Recognition of a plant cyclin by a helical minibinder

A phenylalanine on a helix of the target, a cyclin from flowering plants (Mesangiospermae), lies within a hydrophobic patch bordered by charged and polar groups. The binder facing it is a helical protein of 63 residues. All structures and outcomes here are computed predictions, and none is a laboratory measurement.

Target sequence: MGSLAAETESIDQWNYSFLGLSESGKGDSEFPQVLSLLSSVLKRTIQKNESSMDSTTRKANDTIFHGLRAPDLSIQSYTERIFKYSKCSPSCFILAHVYVDRYLEQPGVHLSCLNVHRLLMTSVVIAAKFIDDAFFNNAYYARVGGVSTQEMNKLEINLLFTLDFRLQVSMGTFSRYCSQLQKEAAGYIVERPIQICKQKEWTKIHNSKCQPAVQRC

Starting binder: MIEELIEMLKQGKVKEVLKIIWKRFGDKEEFRKQLKELLEKIENEDVSEESVFLLIIILRILQ

That phenylalanine is the target's Phe161, flanked by Ile157, Leu160 and Phe165. The binder meets this patch and its rim with helices 2, 3 and 4. Each trial alters the current lead, the best design so far, which is initially the starting binder.

Trial 1. W22R replaces the binder's Trp22, which rests on the target's Ile157 and Phe161 from helix 2. The predicted effect on binding, judged against the current lead, is a reduction, and tryptophan stays. Arg22 touches only Phe161, the binder shifts, and its Leu62 leaves Ile157. A narrow, charged side chain probably covers this patch less well than a broad indole ring.

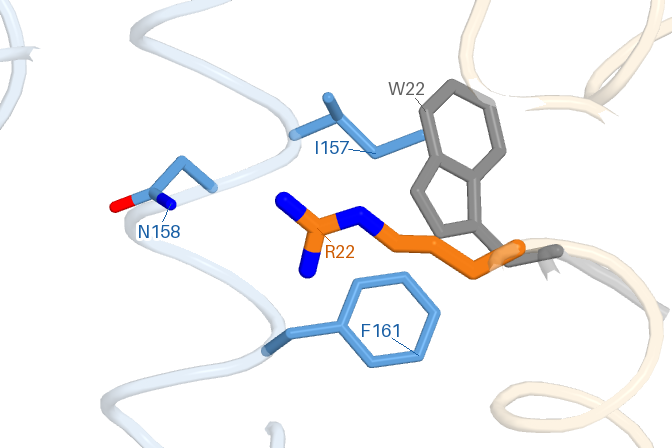
W22R is shown with the old side chain in gray, the new one in orange, and the target's Ile157, Asn158 and Phe161 in blue. Each close-up shows one of several predicted models, with close polar atoms joined by dashes; the text counts only contacts that most of the models share.

Trial 2. F31Y adds a hydroxyl to the binder's Phe31, a helix 3 residue lying against the target's Ile157. Predicted affinity stands below that of the current lead, which is retained. Tyr31 still meets Ile157, while the binder's Leu18 loses the target's Phe161 and its Gln63 gains the target's Phe135. The hydroxyl may be awkward to accommodate among nonpolar neighbors.

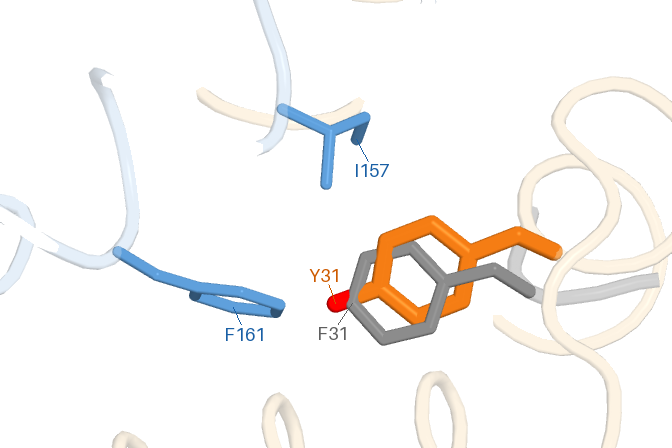
F31Y is shown beside the target's Ile157 and Phe161.

Trial 3. W22L puts leucine in place of the binder tryptophan covering the target's Ile157 and Phe161. Compared with the current lead, its computed binding is judged far worse, and it is dropped. Leu22 reaches both partners, but the binder's Phe31 and Leu62 lose Ile157. Hydrophobicity alone seems insufficient, perhaps because the large ring also positions its neighbors.

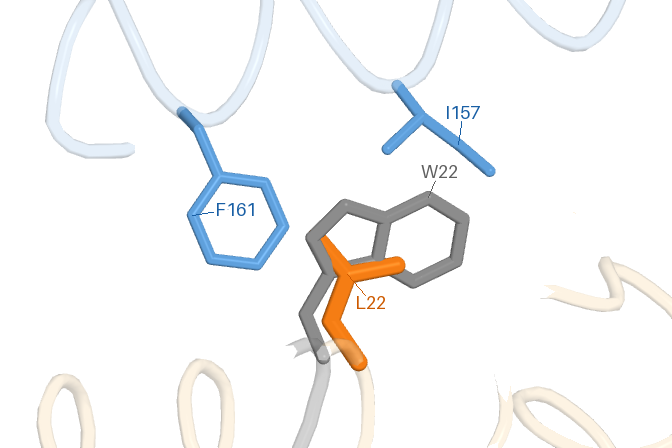
W22L is shown with the target's Ile157 and Phe161.

Trial 4. R60A shortens the binder's Arg60 in helix 4, which hydrogen-bonds to the target backbone at Lys129 and Asp132 and leans on Phe135. The variant is predicted to be a far worse binder than the current lead, so arginine remains. Ala60 makes no such bonds and only grazes Phe135. Losing polar anchoring and packing together likely explains the large penalty.

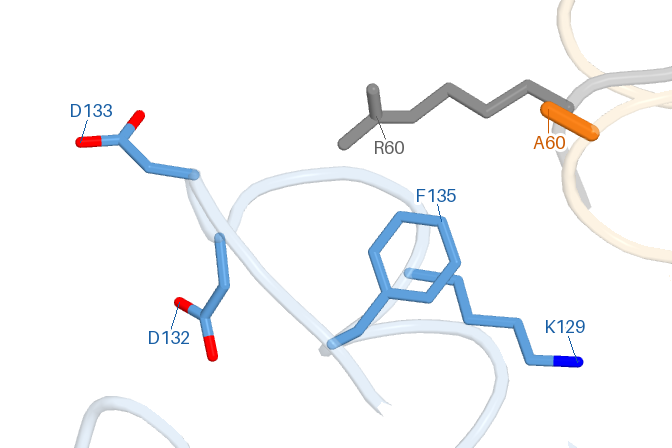
R60A is shown with the target's Lys129, Asp132, Asp133 and Phe135.

Trial 5. L62E substitutes glutamate for the binder's Leu62, which contacts the target's Ile157 from helix 4. The modelled effect on binding is a large reduction, and the current lead is unchanged. The variant cannot be placed reliably on the target, so its contacts are unknown. The cost of stripping water from a carboxylate beside a hydrophobic surface is a plausible cause.

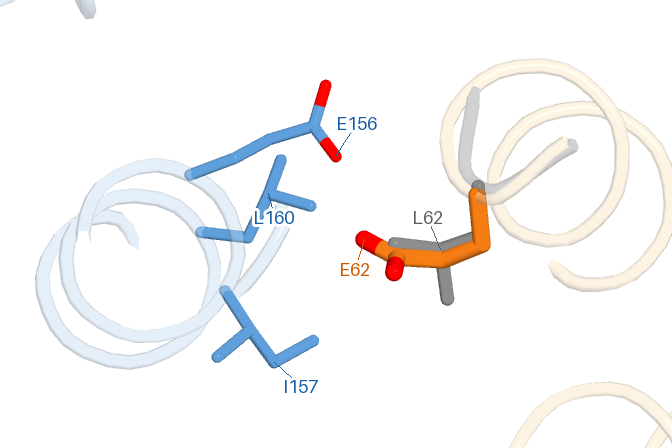
L62E is shown near the target's Glu156, Ile157 and Leu160.

Trial 6. R60V installs valine where the binder's arginine engages the target's Phe135 and the backbone of Lys129 and Asp132. Expected affinity falls below that of the current lead, and the replacement is set aside. Val60 keeps contact with Phe135 but has no side-chain hydrogen-bond donor. That remaining packing may be why it costs less than alanine.

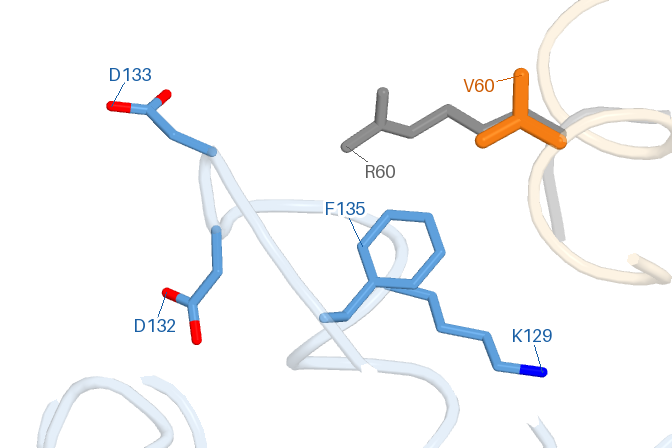
R60V is shown among the target's Lys129, Asp132, Asp133 and Phe135.

Trial 7. L18Y enlarges the binder's Leu18, a helix 2 residue touching the target's Phe161 and Phe165. Assessed against the current lead, its predicted binding is worse, and leucine is kept. Tyr18 touches the same rings, so the contacts do not explain the loss. Its bulk or its hydroxyl may fit poorly.

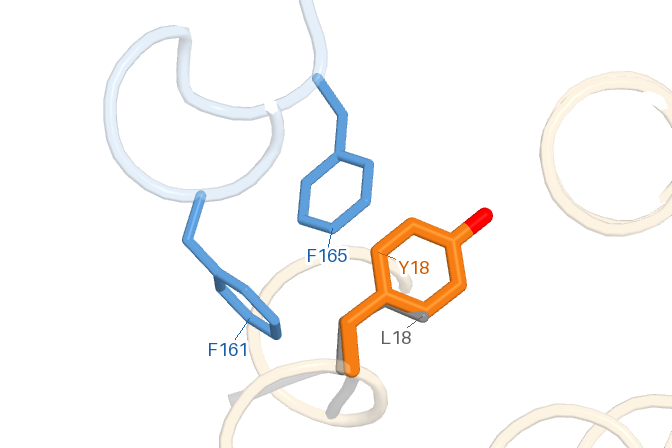
L18Y is shown against the target's Phe161 and Phe165.

Trial 8. R60Y exchanges the binder's Arg60, partner of the target's Lys129, Asp132 and Phe135, for tyrosine. The variant is modelled as a worse binder than the current lead and is not adopted. Tyr60 lies against Phe135, but the backbone hydrogen bonds vanish, and the binder's Ile61 loses the target's Leu160. An aromatic ring apparently cannot stand in for the guanidinium group.

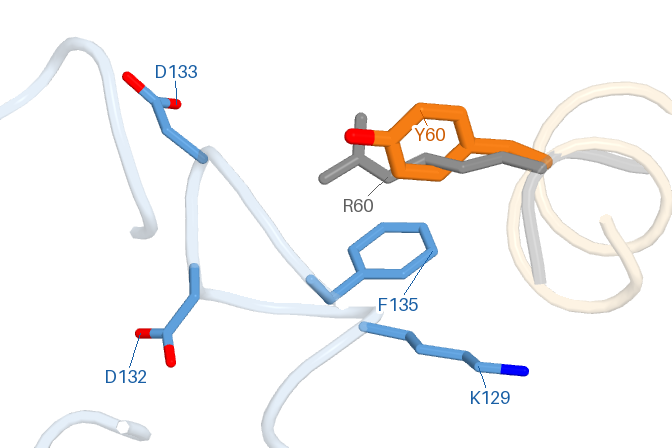
R60Y is shown with the target's Lys129, Asp132, Asp133 and Phe135.

Trial 9. F53Y adds a hydroxyl to the binder's Phe53, a helix 4 residue without persistent target contact. The predicted effect on binding is roughly neutral, and the current lead stays. Tyr53 likewise finds no lasting partner on the target, which probably explains the tolerance.

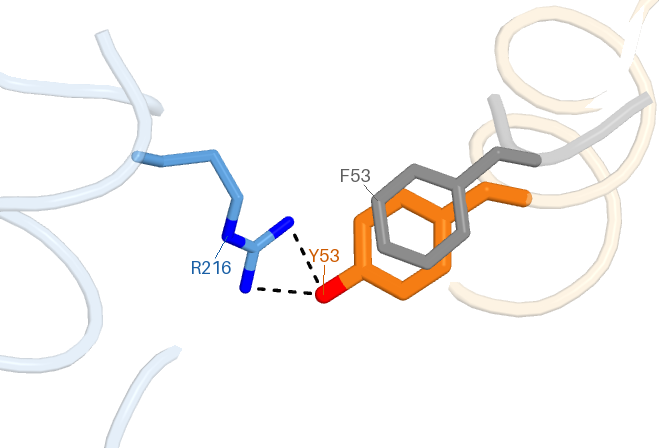
F53Y is shown with the target's Arg216.

Trial 10. K19R changes the binder's Lys19, which lies along the target's Phe161 from helix 2, to arginine. Computed affinity stands above that of the current lead, and the variant takes its place. Arg19 preserves the packing, adds a hydrogen bond to the backbone of Phe161, and forms a salt bridge with the target's Asp164. Since the charge is unchanged, the gain likely comes from arginine's longer reach and planar array of donors.

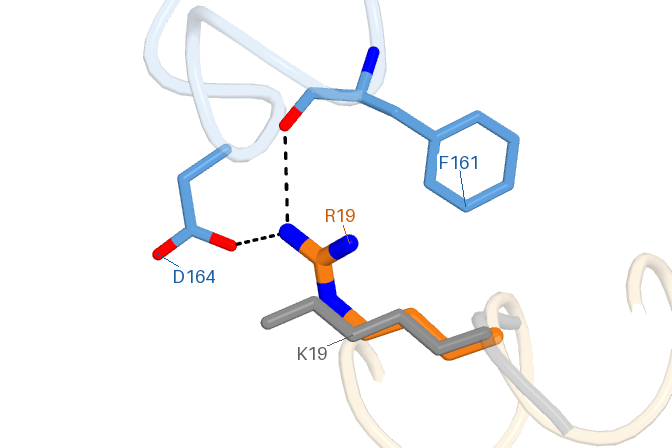
K19R is shown beside the target's Phe161 and Asp164.

Trial 11. W22R, now made alongside Arg19, removes the binder's indole from the target's Ile157 and Phe161. Against the current lead, its modelled binding is judged far worse, and Trp22 is retained. Arg22 touches both residues, but the binder's Arg19 loses its hydrogen bond to the Phe161 backbone. Arginines a helical turn apart may repel or crowd each other, compounding the loss of the ring.

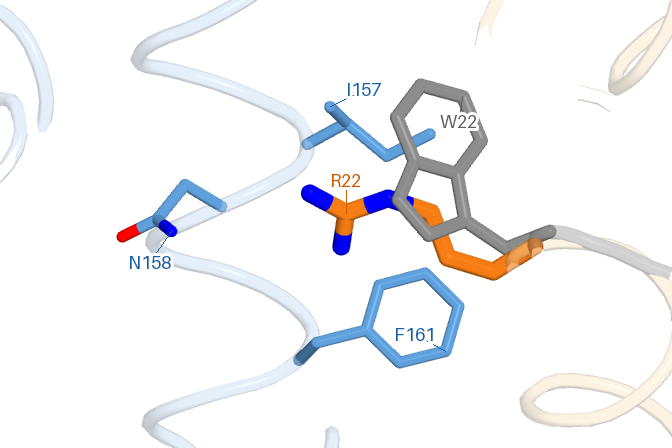
W22R is shown with the target's Ile157, Asn158 and Phe161, the old binder superimposed on the new pose.

Trial 12. L18M gives the binder methionine in place of Leu18, which in the current lead contacts only the target's Phe165. The variant is predicted to be about as good a binder as that lead, and leucine stays. Met18 reaches both Phe161 and Phe165. The binder's Lys28 also meets the target's Ile157, and its Lys15 no longer sits near the like-charged Arg166 of the target. Flexible, nonpolar methionine seems to fit, though these changes bring no clear gain.

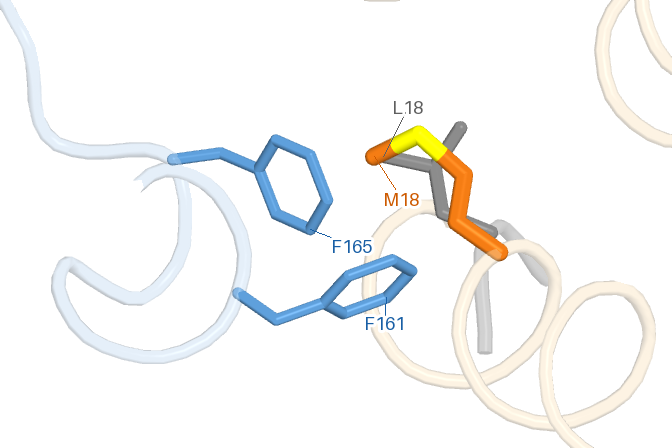
L18M is shown with the target's Phe161 and Phe165.

Trial 13. R19S substitutes serine for the binder's Arg19, which engages the target's Phe161 and Asp164. The expected effect on binding, relative to the current lead, is a reduction, so arginine is kept. Ser19 scarcely brushes Phe161, and the binder's Leu54 loses the target's Phe165. Serine appears too short to supply either the hydrogen bond or the packing, and it has no charge for the salt bridge.

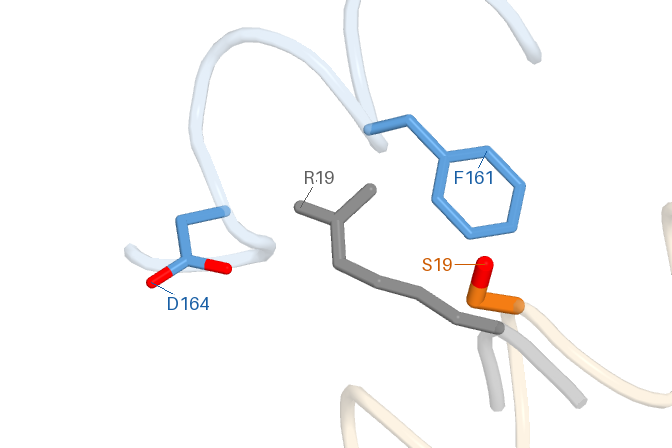
R19S is shown near the target's Phe161 and Asp164.

Trial 14. K28S shortens the binder's Lys28 in helix 3, which touches and hydrogen-bonds to the target's Asn153. Predicted affinity lies below that of the current lead, and lysine remains. Ser28 keeps both interactions, and the binder's Gln63 gains a backbone-to-backbone hydrogen bond with the target's Asn138. However, the binder's Arg19 loses its bond to the target's Phe161 backbone, so the cost may be indirect.

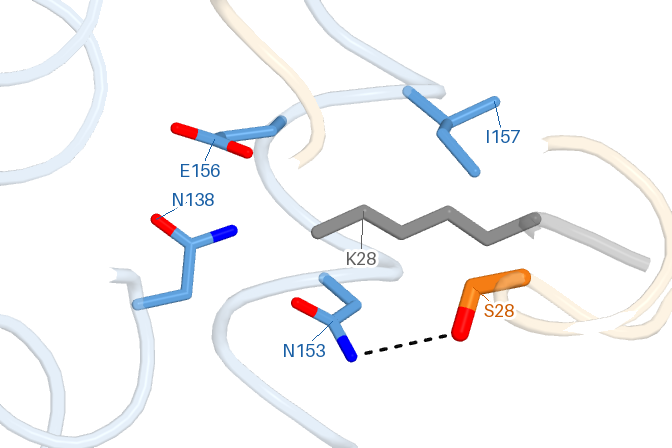
K28S is shown with the target's Asn138, Asn153, Glu156 and Ile157.

Trial 15. G26P puts proline at the binder's Gly26, a loop residue with no consistent target contact. Compared with the current lead, its computed binding is judged better, and the replacement is carried forward. Pro26 makes no lasting contact either, so direct interactions do not explain the gain. Proline may stiffen the loop between helices 2 and 3, helping to hold them in position.

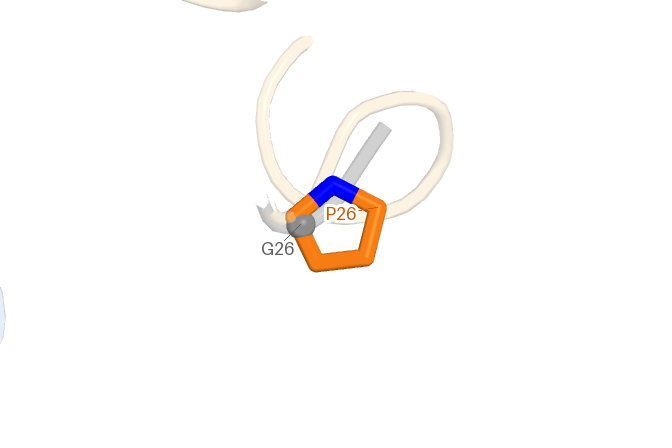
G26P is shown with the old binder superimposed on the new pose and no target residue near enough to draw.

The best design overall combines K19R and G26P. It is predicted to bind far better than the starting binder, and its interface is modelled with confidence.

Final binder: MIEELIEMLKQGKVKEVLRIIWKRFPDKEEFRKQLKELLEKIENEDVSEESVFLLIIILRILQ

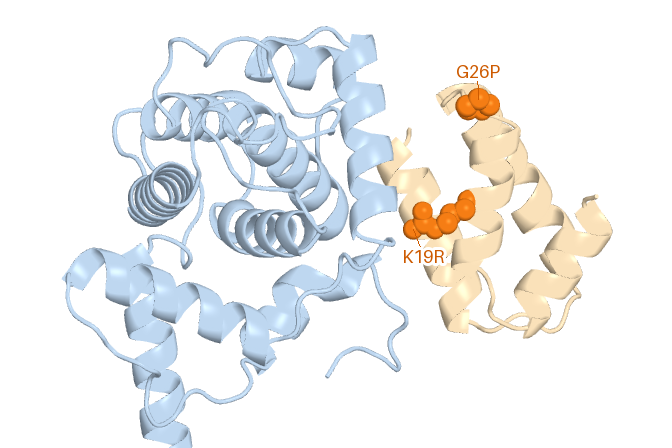
The final complex is shown with the target in pale blue, the binder in pale orange, and the binder's Arg19 and Pro26 side chains as orange spheres.

The predictions favor a binder that covers the target's Ile157, Leu160, Phe161 and Phe165 with nonpolar side chains. On the binder, this means tryptophan at 22, phenylalanine at 31, leucine at 62, and leucine or methionine at 18. Its Leu54, Ile57, Ile58 and Ile61 add further packing, and its Lys15 pairs with the target's Asp164, although these positions are untested.

At the rim, the predictions favor arginine at binder positions 19 and 60, where each lies against a target phenylalanine while hydrogen-bonding to the target backbone. They also prefer lysine to serine at 28, and proline to glycine in the loop at 26. They disfavor the charged replacements tried at 22 and 62, a smaller hydrophobic residue at 22, tyrosine at 18 or 31, and any replacement tried that gives up the arginines' hydrogen bonds.